Interviewer: A phenylalanine on a helix sits amid this site, near a strand of the target, a molybdate ABC transporter substrate-binding protein from Oceanospirillaceae.

The target sequence is: MRLYLLILTGILSFASPSQAESFRVAAAADLQQAMPHLVAAFQQVYPQYEPQVTLGSSGVFSSQLRQGAPFQLFMSASSVYVEPLVAAGLTQDEGHIYAYGTLALVSRSPLHAESAQAALAAWQAKTSRPRLALANPRHAPYGQAAQDWLLTQPKGQVLLNSAVLGENAAQAVQFVFSGALEMGVLAWPLVQQRFPEASVWRIPPESHRLLDQRMVLMHSAGDAARAFYHFLQSKEARAIFQAQGFDWVP

The starting minibinder, of 67 residues, is: SERERRVRAYADKLRANPELTDDQIKIIANLMVARDEADESGEDLLIEVSTERDGDDVTIRVRLARR

Predicted complex (target, then binder):
């Protein structure tokens, strides 16, 4: 019986540890809440595969990918950052739009307002040094969309000149959530579950450029990344995106 | 330094939030000091915050820029 115990231990030692085949994903920071659900659902179908997700700004990732960063899948919050990679021949195809993002105005302090425009005006009227949190427009799609909306608002350029810029959509949310800033123009998918409904105003999608979420397989992508890419186009993935505040692809 | 002391004071207050990691606390505390410095200067200054990761090292940059 002691010999059987040693054999069982030896069998477990000689069985190769189950190692999921991993692959790296560069994903837009607005996916912070959706991505764990997407990965969990994917691994129920493909338990042998493990997406290694890095969240960040789509513009920063696009630059890193042009410099040879070893990501196999890129999920951008804007098609603008996929196009240079396709044109440079760094991708397997032209990619696929998997969702659309939207903006919200978020306030830590309660404001009585019927719209984002009214809330922004009320906050400015009672704040001696108004500073907005937003993602950096130079490389973050949500920052560029926030800039578009603010330029339609009274004194919007002044607010842009004094803004506090996060490196990505998730960091900008943290500046408001932590209390460093009172107000931000933020990614709806990241704020819908973190702030009271009375502190959040949806920004009309027609007031800014499309946040067309586009993904693409990099040239180096293997079967595991390709499986995830196709899973992200599935009916189940679409339901997860919609539940997390993304609009559906037309 | 005085700057380091101000950063530490903000960081101490932020530790009350259990959802923040040590790296997030440091980033936000440095932002709060940069915000106060920009407000004290009286100029319209853009505040940019970025994080650079190199292996286990994390560098936090807070940049004040005239727009």
């Amino acid at each position: 019986m002691r010999l059987y115990l040693l054999i069982l231990t030896g069998i477990l030692s000689f069985a190769s540890p189950s190692q999921a085949e991993s692959f790296r994903v560069a994903a837009a920071a607005d996916l912070q809440q959706a991505m764990p659900h997407l990965v969990a659902a994917f691994q129920q179908v493909y338990p042998q595969y493990e997406p290694q997700v890095t969240l960040g700004s789509s513009g920063v990732f696009s630059s890193q990918l042009r410099q040879g960063a070893p990501f196999q899948l890129f999920m951008s919050a804007s098609s603008v950052y996929v196009e240079p990679l396709v044109a440079a021949g760094l991708t397997q195809d032209e990619g696929h739009i998997y969702a659309y993002g939207t903006l919200a105005l978020v306030s830590r302090s309660p404001l009585h307002a019927e719209s984002a425009q009214a809330a922004l005006a009320a906050w400015q009227a009672k704040t001696s040094r108004p500073r907005l949190a937003l993602a950096n427009p130079r490389h973050a799609p949500y920052g560029q969309a926030a800039q578009d909306w603010l330029l339609t608002q009274p004194k919007g350029q002044v607010l842009l000149n004094s803004a506090v810029l996060g490196e990505n959509a998730a960091q900008a949310v943290q500046f408001v959530f932590s209390g460093a800033l009172e107000m931000g123009v933020l990614a709806w998918p990241l704020v819908q579950q973190r702030f009271p409904e009375a502190s959040v105003w949806r920004i009309p999608p027609e007031s800014h450029r499309l946040l067309d979420q586009r993904m693409v397989l990099m040239h180096s992508a293997g079967d595991a990344a390709r499986a995830f890419y196709h899973f992200l186009q599935s009916k189940e993935a679409r339901a997860i995106f919609q539940a997390q505040g993304f609009d559906w692809v037309p | 330094s005085e700057r380091e002391r101000r950063v530490r004071a903000y960081a101490d207050k932020l530790r009350a939030n259990p959802e923040l990691t040590d790296d997030q606390i440091k980033i936000i505390a440095n932002l709060m000091v940069a915000r106060d410095e920009a407000d004290e200067s009286g100029e319209d200054l853009l505040i940019e915050v970025s994080t650079e990761r190199d292996g286990d090292d994390v560098t936090i940059r807070v940049r004040l820029a005239r727009r």

How do they meet?

Designer: The binder's first strand pairs with the target's backbone around Leu165, while its second helix lies against that phenylalanine, Phe175. Every structure and binding effect here, however plausible, is computed rather than measured. All edits are to the binder, and residues numbered above 100 belong to the target.

Interviewer: Take isoleucine 47 to aspartate. Ile47, in the first strand, rests against Arg131 and Val164 and pairs its backbone with Ala163 and Leu165. Would the variant outcompete the starting design?

Designer: No, it is predicted to lose badly, so the start remains the current lead. No reliable bound arrangement emerges. Burying a charge against Val164 probably disrupts the strand pairing.

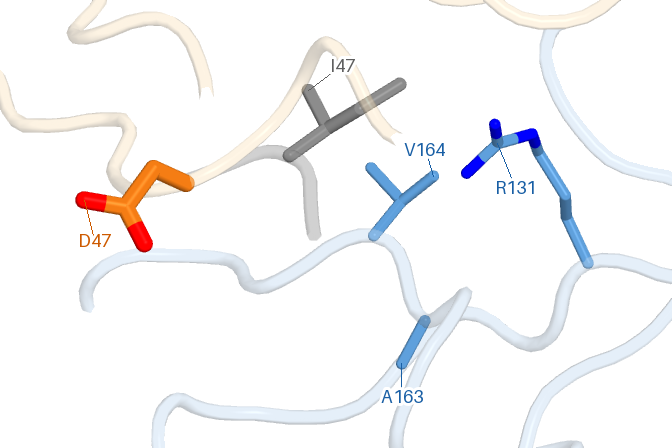
Isoleucine 47 (gray) to aspartate (orange), overlaid on the earlier pose, with target Arg131, Ala163 and Val164 in blue. In every panel, a dashed line is a polar contact in that particular model; only those that persist from model to model count as bonds in the text.

Interviewer: Arginine 67 to leucine changes the binder's last residue, which touches Asn161. Does it improve predicted binding?

Designer: No, a large regression is predicted, and the binder has no dependable placement. This chain end may need a polar residue, though that modest contact hardly explains so large a loss.

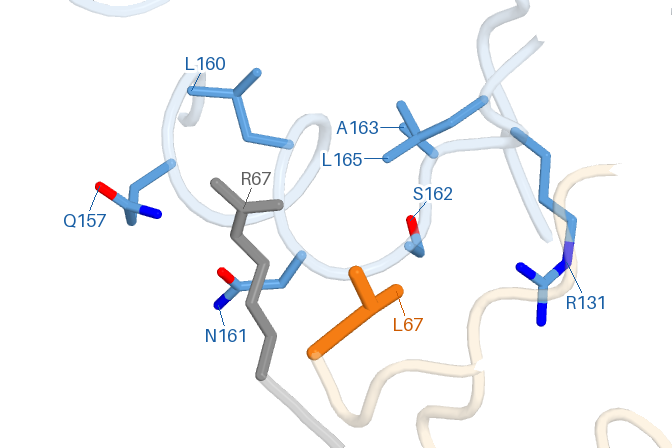
Arginine 67 to leucine, overlaid on the earlier pose, near target residues including Leu160, Asn161 and Ser162.

Interviewer: Gln24, in the second helix, only grazes Gln174. Does glutamine 24 to aspartate reduce the binder's hold?

Designer: No, the modelled hold becomes firmer, and this is now the current lead. Asp24 hydrogen-bonds to Gln174, and Ile28 gains contact with Gln174 and Phe175, although backbone bonds from Asp39 to Arg129 and Val49 to Glu167 disappear. The carboxylate, a good hydrogen-bond acceptor, may help seat the helix.

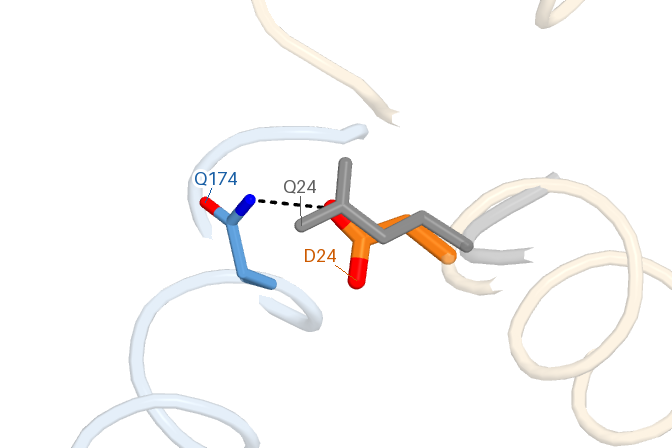
Glutamine 24 to aspartate, with target Gln174.

Interviewer: Ile27, on the same helix, brushes Gln171 and Phe175. Is isoleucine 27 to alanine bad news for binding?

Designer: Yes, very bad news in the prediction. Ala27 has no lasting target contact, and the bonds from Asp24 to Gln174 and Leu46 to Asn161 go. Isoleucine's bulk may brace the helix in its binding position.

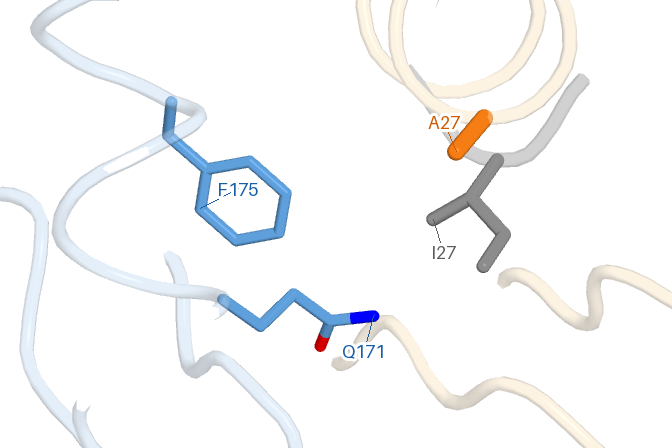
Isoleucine 27 to alanine, with target Gln171 and Phe175.

Interviewer: Arg35, further along that helix, hydrogen-bonds to the backbone of Ala180. Evaluate the effect of arginine 35 to tyrosine on computed affinity.

Designer: Predicted affinity falls sharply. Tyr35 instead meets Val164 and bonds to the Leu165 backbone. The salt bridges from Glu19 to Arg194 and Asp39 to Arg131 vanish, as does Leu46's bond to Asn161. Accommodating the ring probably shifts the binder.

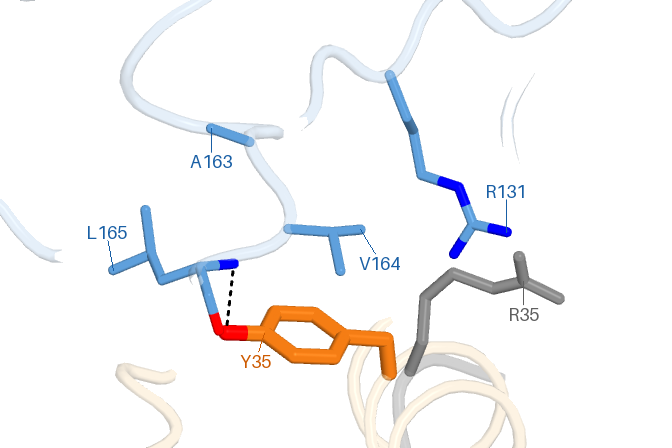
Arginine 35 to tyrosine, with the old binder overlaid on the new pose beside target Arg131, Ala163, Val164 and Leu165.

Interviewer: Asp39, also in the second helix, touches Arg129 besides bridging to Arg131. Is the aspartate 39 to isoleucine variant expected to bind less well than the current lead?

Designer: Yes, it is predicted to bind far less well. Ile39 makes no stable target contact, and both Ile28 and Ile47 lose some packing. A hydrocarbon cannot pair with arginine's charge, so an anchor is probably gone.

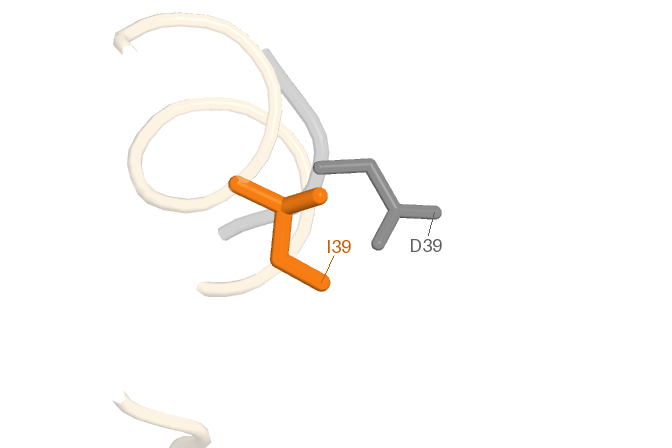
Aspartate 39 to isoleucine, with the old binder overlaid on the new pose and no target residue near enough to draw.

Interviewer: Asn30, on that helix too, has no consistent contact with the target. Would asparagine 30 to alanine outcompete the current lead?

Designer: Yes, it is predicted to, and the edit is carried forward with Asp24. Ala30 doesn't engage the target either, so contacts don't explain the gain.

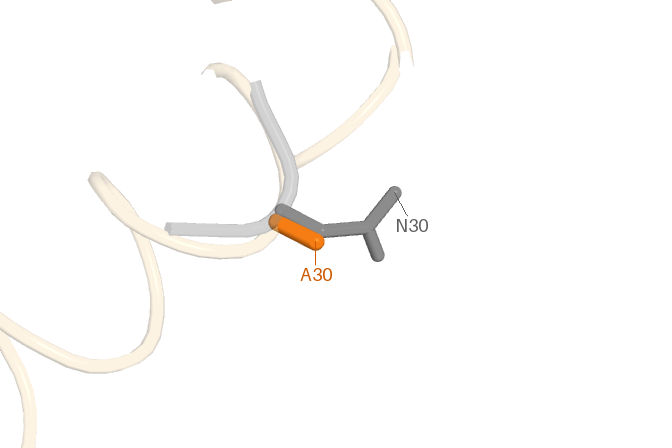
Asparagine 30 to alanine, with no target residue close enough to show.

Interviewer: Val49, in the first strand, pairs its backbone with Leu165 and leans on Phe175. Is valine 49 to serine an improvement?

Designer: No, a predicted regression. Ser49 keeps the pairing and adds hydrogen bonds to Gln171 and the Leu165 backbone, but leaves Phe175. Glu48 trades its bond to Asn136 for contact with Leu165, and Thr51 stops resting on Glu167. The new polar bonds apparently cannot replace nonpolar contact with the ring.

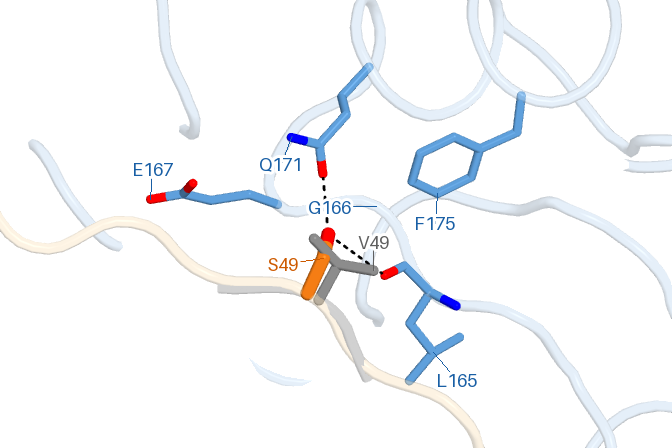
Valine 49 to serine, with target Leu165, Gly166, Glu167, Gln171 and Phe175.

Interviewer: Ile28, in the second helix, nestles against Gln174, Phe175 and Ser178. Does isoleucine 28 to methionine reduce the hold?

Designer: Yes, the computed hold is reduced. Met28 keeps those partners and Leu31 reaches Ala180, but Glu19's salt bridge and Thr51's packing against Glu167 are lost. The longer, more flexible side chain may nudge the binder out of position.

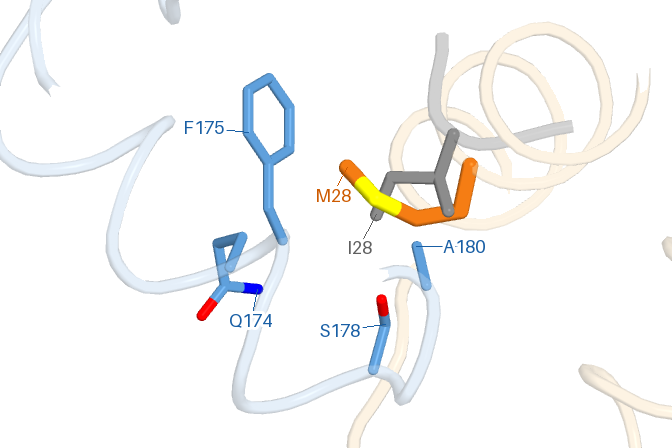
Isoleucine 28 to methionine, with target Gln174, Phe175, Ser178 and Ala180.

Interviewer: Ile60, in the second strand, has no regular partner on the target. Is isoleucine 60 to proline bad news?

Designer: No, it's good news for predicted binding, and Pro60 joins Asp24 and Ala30 in the current lead. It finds no target partner either, leaving the gain unexplained. Proline usually disrupts strands, so I wouldn't generalize.

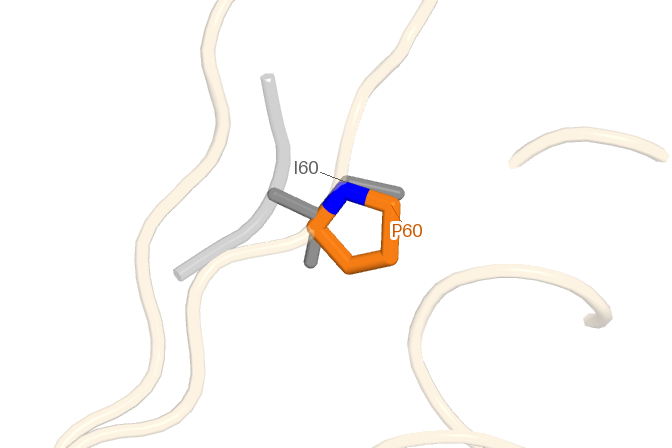
Isoleucine 60 to proline, with no target residue within drawing range.

Interviewer: Isoleucine 28 to valine shortens the side chain lying against Gln174, Phe175 and Ser178. Evaluate its effect on modelled affinity.

Designer: There is no discernible predicted effect, so Ile28 stays. Val28 retains only Ser178, Asp24 gains packing against Gln174, and Thr51 loses its packing against Glu167. Given methionine's result, a compact, branched shape may matter more than reach.

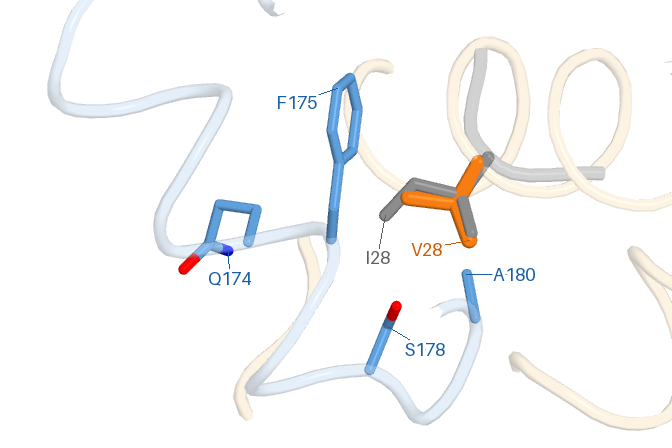
Isoleucine 28 to valine, with target Gln174, Phe175, Ser178 and Ala180.

Interviewer: Asp24 hydrogen-bonds to Gln174. Would the aspartate 24 to glutamate variant be expected to bind less well?

Designer: No, comparable binding is predicted, and Asp24 stays. Glu24 keeps the bond and also lies against Gln174. Since glutamine fares worse than aspartate, the carboxylate seems more important than length.

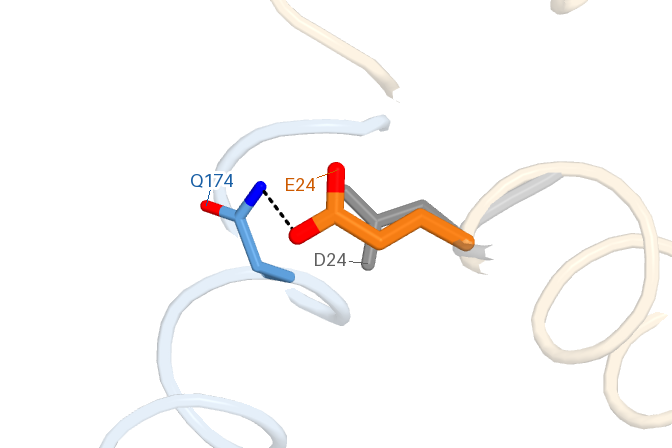
Aspartate 24 to glutamate, with target Gln174.

Interviewer: Glu48, in the first strand, hydrogen-bonds to Asn136. Would glutamate 48 to glutamine outcompete the current lead?

Designer: Plausibly not; they are modelled as evenly matched, so the edit is left behind. Gln48 loses the bond and just skims Leu165, suggesting that neither bond nor charge contributes much.

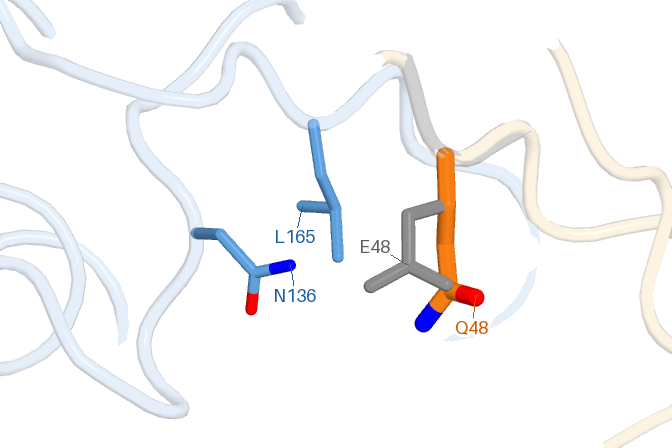
Glutamate 48 to glutamine, with target Asn136 and Leu165.

Interviewer: Alanine 30 to histidine enlarges a helix residue with no settled target contact. Does it improve computed binding?

Designer: No, predicted binding is neither better nor worse, and Ala30 remains. His30 also lacks a lasting contact. Small size alone therefore seems not to explain alanine's advantage over asparagine.

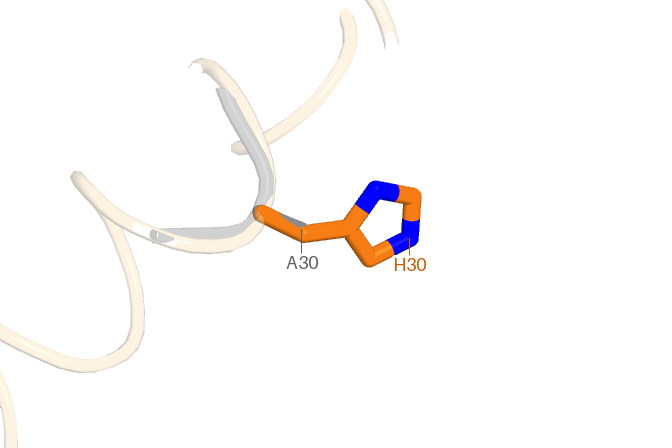
Alanine 30 to histidine, with no target residue near enough to appear.

Interviewer: Glutamate 48 to asparagine makes Asn136's bonding partner shorter and neutral. Does it reduce the hold?

Designer: No, the expected hold is essentially unaffected, and Glu48 stays. Asn48 only brushes Asn136 and Leu165. As with glutamine, the bond looks dispensable.

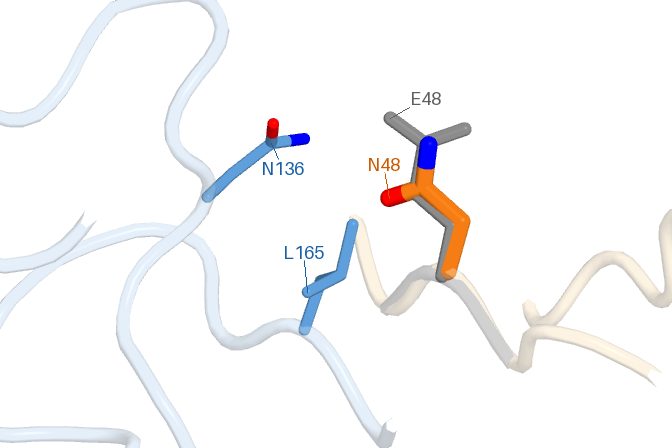
Glutamate 48 to asparagine, with target Asn136 and Leu165.

Interviewer: Glu19, in a loop, lies against Phe177 and forms a salt bridge with Arg194. Is glutamate 19 to methionine bad news?

Designer: Neither good nor bad, by prediction, so the current lead stands. Met19 keeps the Phe177 contact without the bridge. Either that bridge adds little, or methionine's fit against the ring compensates.

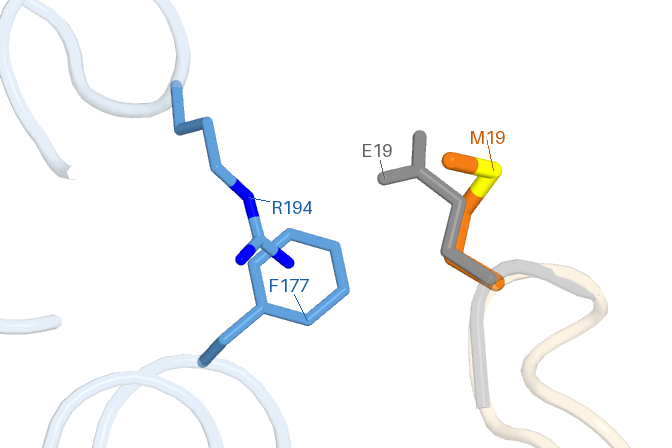
Glutamate 19 to methionine, with target Phe177 and Arg194.

Interviewer: Which design ranks best overall?

Designer: The one combining glutamine 24 to aspartate, asparagine 30 to alanine and isoleucine 60 to proline. It is predicted to bind far better than the start, with a confidently modelled interface.

Its sequence is: SERERRVRAYADKLRANPELTDDDIKIIAALMVARDEADESGEDLLIEVSTERDGDDVTPRVRLARR

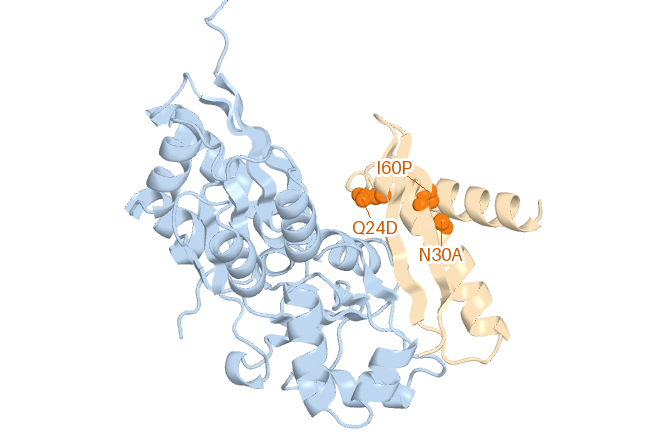
The final complex, with the target pale blue, the binder pale orange and side chains that differ from the start as orange spheres.

Interviewer: What does this target want from a binder?

Designer: The predictions favor a strand paired with the target's backbone, carrying nonpolar Ile47 against Val164 and Val49 against Phe175. On the binder's helix, they favor an acid at 24 for Gln174, isoleucine's bulk at 27, isoleucine or valine at 28, Arg35 for the Ala180 backbone and Asp39 for Arg131. They also prefer arginine at 67, alanine or histidine at 30 and proline at 60, for reasons the contacts leave unclear. Position 48 tolerates neutral amides, and 19 accepts methionine.

They disfavor aspartate at 47, serine at 49, alanine at 27, methionine at 28, and swapping the charges at 35, 39 or 67 for the aromatic or nonpolar residues tried there.